# A helical minibinder against a DUF2288 protein

The target is a DUF2288 domain-containing protein from Cellvibrionales, possibly one domain of it.

Target sequence: MTDQQVSRQHNEGRQNEEQELIARLNGETAKIDWHDLQTHYAAGNVVGITPAADLIKVAIEFNRDNAAQIQQWLADGSLFEISDQQAQQWFNDNQQLWALVIPPFVLVQQVAQ

Starting binder, 68 residues: SSRRAGMPPEEQEESLFEEIMRRMREYHVIERELEREFRAAGRPVDSAAFAARLDELWARQKARRRRQ

Predicted complex (target, then binder):
């Protein structure tokens, strides 16, 4: 009987739970028109994510209330407030976004071209 | 920096980080209280009834903040 056997079973349980969360969040992610997010934008609930960042990874850390990671992403620009100018541009362009609700927020990311 | 239309200037500015963490904290306080209520009543928290009640409570909290 070795400690490796116990340690491996513990890691498998944690990885399974994380993989299930990732699968759920992927399944909840939708491509949506910016036009359909206006109520959420007006309420100040929309958080922008750069195309280079991983939407699901961000969603996981919001779900975990990871203030340090969220602060770091805001500081490096991976997360951003959607300015009125950007919102108007997206409205005029009929912009589509990947959107994922992590209440009370809606996380959005431009569809990569 | 200022929030968009409908927000009074200067007096209510917080950083985006502060706003995110405040809203997250407020939502989770409501959610955890409702979870305790449902669990004490033997009701499932992974249910449509829980989600609908949580949406209602959160909407009331948002309405109170907009009036202030």
């Amino acid at each position: 009987m070795t400690d490796q056997q116990v340690s491996r079973q513990h890691n498998e349980g944690r990885q399974n739970e994380e993989q299930e969360l990732i699968a759920r969040l992927n399944g909840e992610t939708a491509k949506i028109d910016w036009h359909d997010l206006q109520t959420h934008y007006a309420a100040g609930n929309v958080v922008g994510i750069t195309p280079a960042a991983d939407l699901i990874k961000v969603a996981i850390e919001f779900n975990r209330d990871n203030a340090a990671q969220i602060q770091q992403w805001l500081a490096d620009g991976s997360l951003f407030e959607i300015s009125d100018q950007q919102a108007q541009q997206w409205f005029n362009d009929n912009q589509q976004l990947w959107a994922l609700v992590i209440p009370p927020f809606v996380l959005v990311q431009q569809v990569a071209q | 920096s200022s929030r968009r239309a409908g927000m009074p200037p200067e007096e209510q500015e917080e950083s985006l980080f502060e706003e995110i963490m405040r809203r997250m904290r407020e939502y989770h306080v409501i959610e955890r209280e409702l979870e305790r209520e449902f669990r004490a009543a033997g009701r499932p928290v992974d249910s449509a009834a829980f989600a609908a009640r949580l949406d209602e409570l959160w909407a009331r909290q948002k309405a109170r903040r907009r009036r202030q």

The target's site combines helical residues, including Phe62, Ala67, Ile70 and Leu74, with Phe105 on a strand and loops bearing Asn45, Asp65, Glu81 and Pro104. The binder meets it mainly through its first helix. All structures and binding effects here are computed and await experimental testing.

Each step mutates the baseline, the best design so far.

## Threonine for Arg4, serine for Phe17

The binder receives threonine in place of Arg4, a loop residue without a steady partner, and serine in place of Phe17, which rests against the target's Ala67, Ile70, Gln71 and Leu74. Computed binding goes down, and no reliable pose emerges. Losing the ring is the likelier cause, though the mutations are not separated.

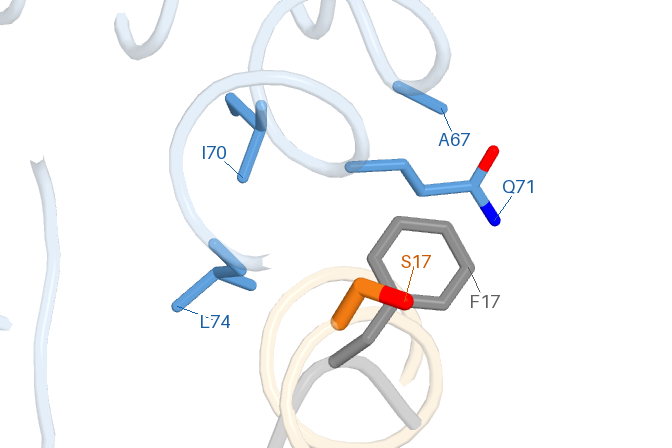
Serine (orange) replaces binder Phe17 (gray), with target Ala67, Ile70, Gln71 and Leu74 in blue. Dashes in these pictures mark polar contacts in a single prediction; the discussion ignores those that don't recur across predictions.

## Phenylalanine for His28

His28, on the binder's first helix, hydrogen-bonds to target Asp65. Phenylalanine in its place is predicted to be strongly deleterious. The resulting geometry is uncertain, but a nonpolar ring probably makes a poor neighbor for a carboxylate.

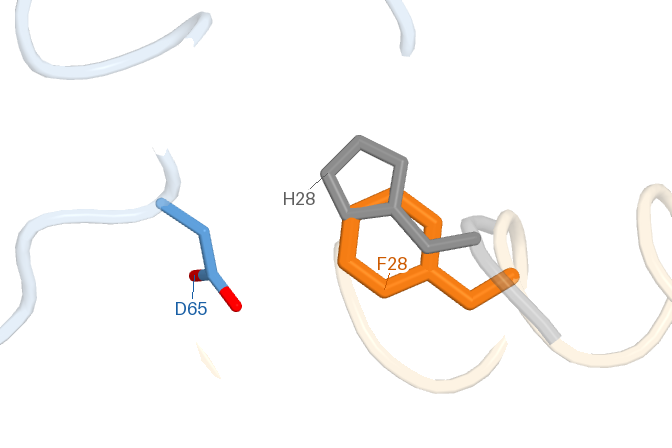
Phenylalanine replaces binder His28 near target Asp65.

## Lysine for Arg23, arginine for Tyr27

Lysine replaces binder Arg23, which hydrogen-bonds to the target's Asn45 and Gly44 backbone and touches Phe105. Arginine replaces binder Tyr27, which lies on target Pro103 and Pro104. The pair is inferior by the score and cannot be placed confidently. Aromatic rings pack well against proline, so losing the tyrosine may contribute.

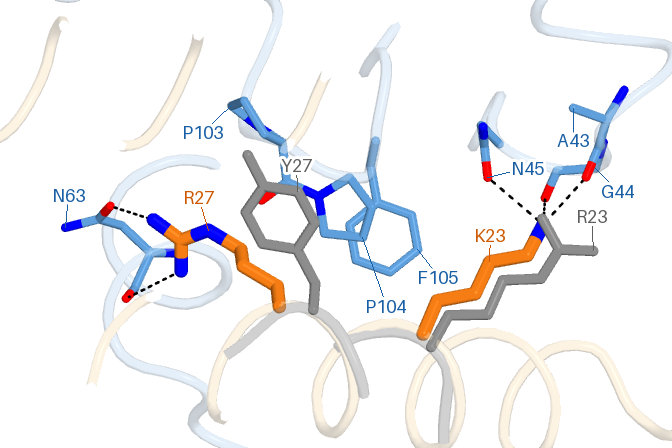
Lysine and arginine replace binder Arg23 and Tyr27 near target Gly44, Asn45 and Pro103 to Phe105.

## Asparagine for Phe17

Asparagine in place of binder Phe17 alters the contact with the target's helix from Ala67 to Leu74. Computed binding falls sharply, leaving no dependable pose. A small polar amide presumably cannot cover this mostly nonpolar patch.

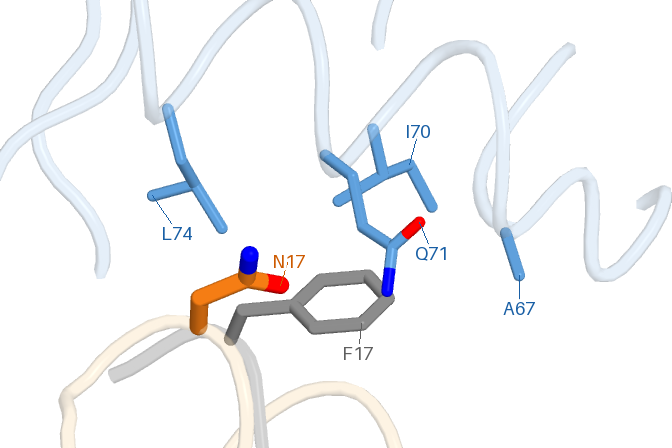
Asparagine replaces binder Phe17 near target Ala67, Ile70, Gln71 and Leu74.

## Asparagine for Arg4

The binder's loop takes asparagine in place of Arg4, which has no lasting target contact. The mutation is predicted to be neutral and is not kept. Asparagine finds no partner either, consistent with serine causing the loss in the first step.

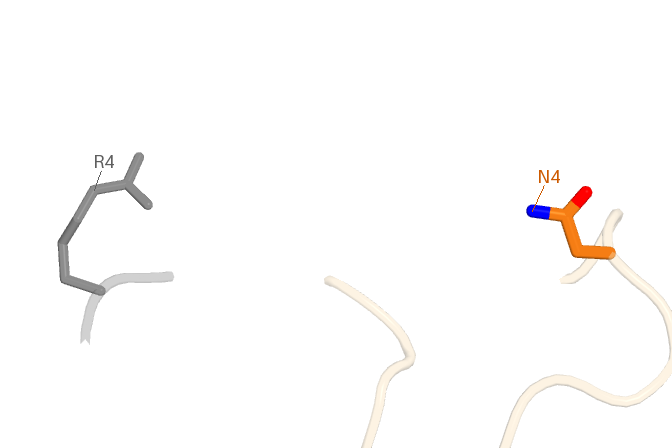
Asparagine replaces binder Arg4, with the old binder overlaid on the new pose and no target residue nearby.

## Arginine for Leu16

Leu16 of the first helix lies against target Leu74 and Glu81. Arginine in its place is predicted to destabilize the complex. Its contacts are unresolved, but any attraction to the glutamate apparently fails to repay the lost leucine packing.

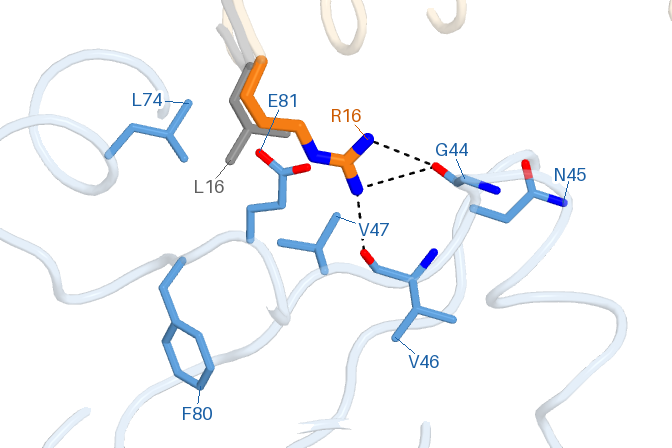
Arginine replaces binder Leu16 near target Val47, Leu74, Phe80 and Glu81.

## Proline for Glu19

This step puts proline in place of binder Glu19, which makes no consistent target contact. The variant is far inferior by the score, with no trustworthy pose. Proline lacks the amide hydrogen needed within a helix and probably distorts the one carrying the interface.

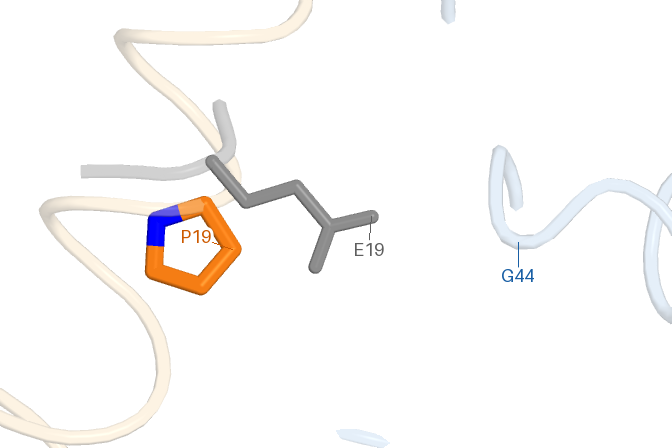
Proline replaces binder Glu19 near target Gly44.

## Isoleucine for Phe17, valine for Met21

Isoleucine replaces binder Phe17, which covers the target's patch around Ile70, and valine replaces binder Met21, which touches target Ala67. Computed binding drops steeply, and the pose becomes uncertain. Both replacements are shorter and branch near the backbone, suggesting that reach and shape matter alongside hydrophobicity.

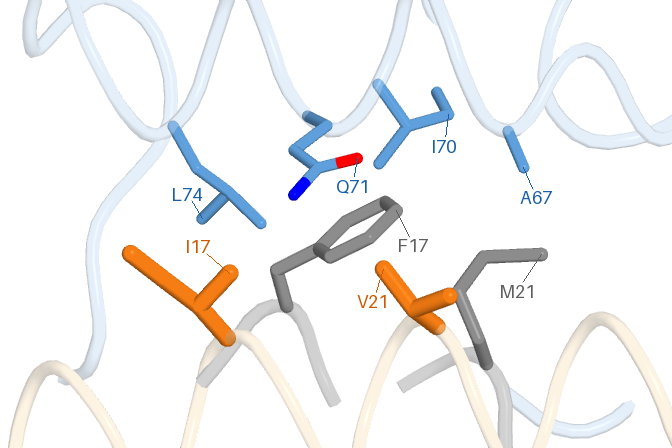
Isoleucine and valine replace binder Phe17 and Met21 near target Ala67, Ile70, Gln71 and Leu74.

## Valine for Ile20, phenylalanine for His28

The binder takes valine in place of Ile20, nestled among target Phe62, Leu74 and Phe105, and phenylalanine in place of His28, the partner of target Asp65. Together they are predicted to be highly deleterious, and no clear pose results. Phenylalanine alone already carries a large penalty, so valine's share is unknown.

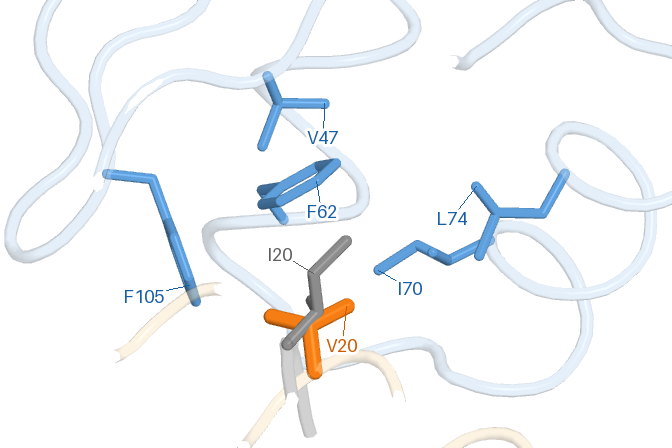
Valine replaces binder Ile20 near target Phe62, Leu74 and Phe105.

## Methionine for Ile20

Methionine in place of binder Ile20 changes the side chain facing target Phe62, Leu74 and Phe105. Computed binding goes down. No reliable contacts are available, but a flexible, unbranched chain may fit this hydrophobic cluster less snugly.

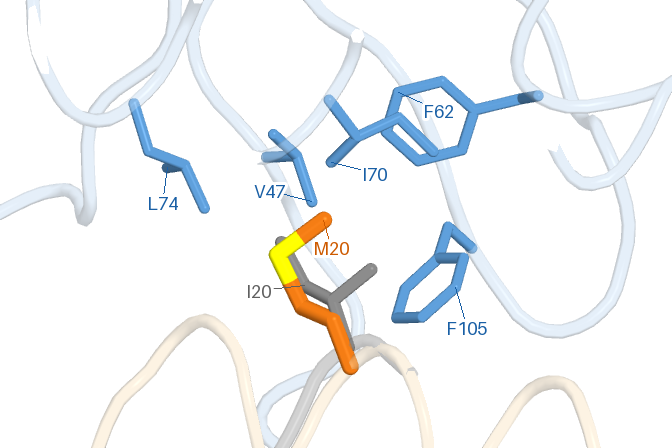
Methionine replaces binder Ile20 near target Phe62, Leu74 and Phe105.

## Tyrosine for Phe17

Tyrosine in place of binder Phe17 adds a hydroxyl to the ring lying on target Ala67, Ile70, Gln71 and Leu74. This is predicted to destabilize the complex greatly. The pose is unresolved; the hydroxyl may be crowded, or buried without a partner.

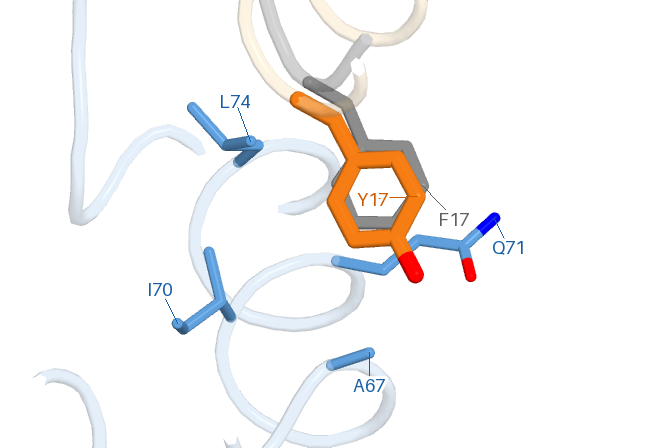
Tyrosine replaces binder Phe17 near target Ala67, Ile70, Gln71 and Leu74.

## Tyrosine for Phe17, phenylalanine for His28

Tyrosine replaces binder Phe17 at the same patch, while phenylalanine replaces binder His28 opposite target Asp65. By the score, the combination is far inferior, and it lacks a convincing pose. Each mutation is unfavorable alone, and neither appears to rescue the other.

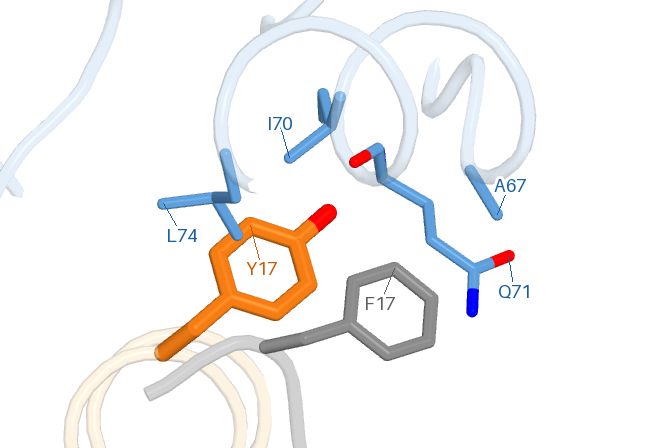
Tyrosine replaces binder Phe17, overlaid on the earlier pose near target Ala67, Ile70, Gln71 and Leu74.

## Aspartate for Arg23

Still working from the starting design, this step puts aspartate in place of Arg23, reversing the charge that meets target Gly44, Asn45 and Phe105. Computed binding goes up, and the variant becomes the baseline.

Asp23 still touches Phe105 but loses both of arginine's hydrogen bonds. Meanwhile Lys62, on the binder's second helix, gains one to the backbone of target Ala43. Removing a long, positive side chain may let the lysine approach.

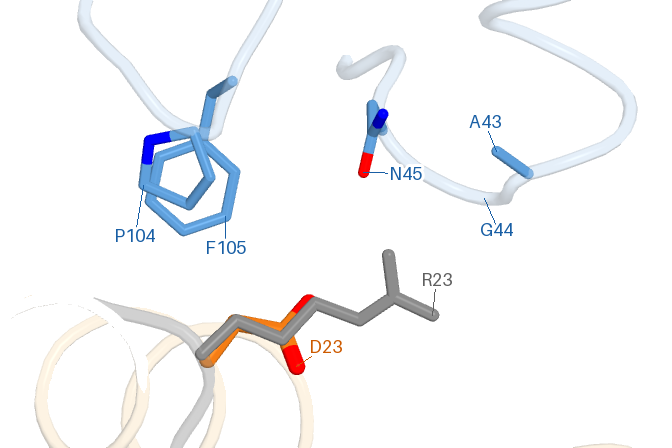
Aspartate replaces binder Arg23 near target Ala43, Gly44, Asn45 and Phe105.

## Arginine for Met21

In the new baseline, binder Met21 touches target Ala67 and Ile70. Arginine in its place is predicted to be severely deleterious, with no settled pose. Burying a charge against these nonpolar residues is the probable cost.

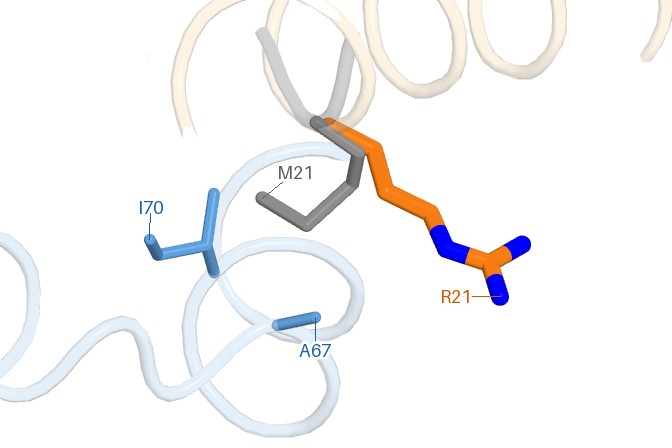
Arginine replaces binder Met21 near target Ala67 and Ile70.

## Alanine for Glu13, aspartate for His28

The first helix receives alanine in place of Glu13, which has no regular partner, and aspartate in place of His28, which hydrogen-bonds to target Asp65. The pair is predicted to stabilize the complex greatly, and both mutations join Asp23 in the baseline.

Ala13 now meets target Leu74, Asp28 has no steady contact, and binder Arg4 forms a salt bridge with target Glu81. Alanine favors helices and may extend the nonpolar face, although neither mutation can be credited alone. The hydrogen bond to Asp65 appears dispensable here, so the earlier phenylalanine penalty may owe more to bulk or hydrophobicity.

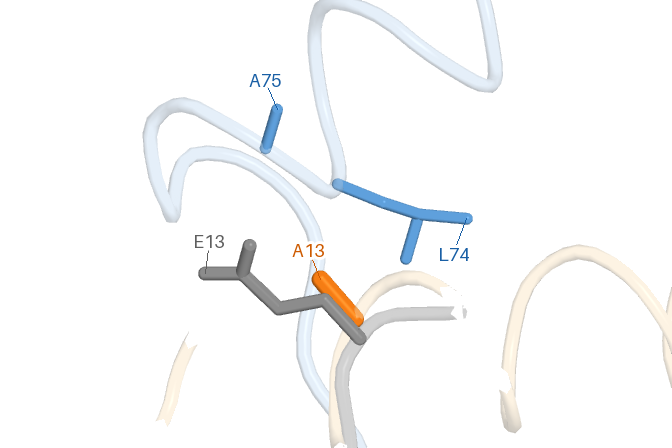
Alanine replaces binder Glu13 near target Leu74 and Ala75.

## Proline for Met24, leucine for Arg43

Proline replaces binder Met24, which rests on target Phe62 and Phe105, and leucine replaces Arg43, a binder loop residue without persistent contacts. Computed binding falls far below the baseline, and the pose is uncertain. Proline is the likelier cause, since it could both remove packing and disrupt the helix.

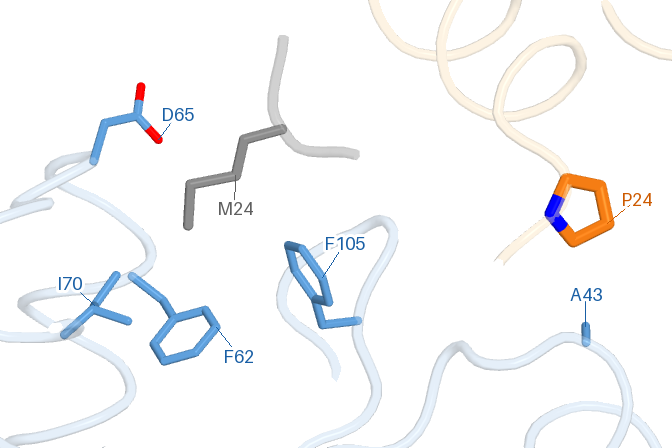
Proline replaces binder Met24, overlaid on the earlier pose near target Phe62, Asp65, Ile70 and Phe105.

## Ala13, Asp23 and Asp28 together

The best design carries these three mutations and is far superior to the start by the score, with a confidently modelled interface.

Final sequence: SSRRAGMPPEEQAESLFEEIMRDMREYDVIERELEREFRAAGRPVDSAAFAARLDELWARQKARRRRQ

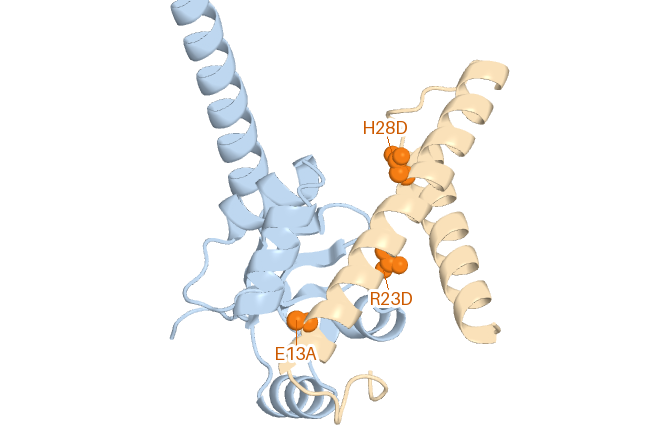
The final complex shows the target in pale blue, the binder in pale orange and the mutated side chains as orange spheres.

The predictions favor an unbroken helix with a well-fitted nonpolar face. Binder Phe17 and Met21 cover the target's helix around Ala67, Leu16 and Ile20 meet its Leu74, and Met24 reaches its Phe62 and Phe105. Phenylalanine is preferred at position 17, even over tyrosine, as are leucine over arginine at 16 and isoleucine over methionine at 20. The binder's aromatic Tyr27 and Trp58 rest on target Pro104, though neither is tested alone.

Around this core, the predictions favor aspartate at binder position 23 and alanine at 13 paired with aspartate at 28, while Arg4 and Lys62 supply polar contacts. They disfavor arginine at 16 or 21, small polar residues at 17, phenylalanine at 28, and proline within the first helix.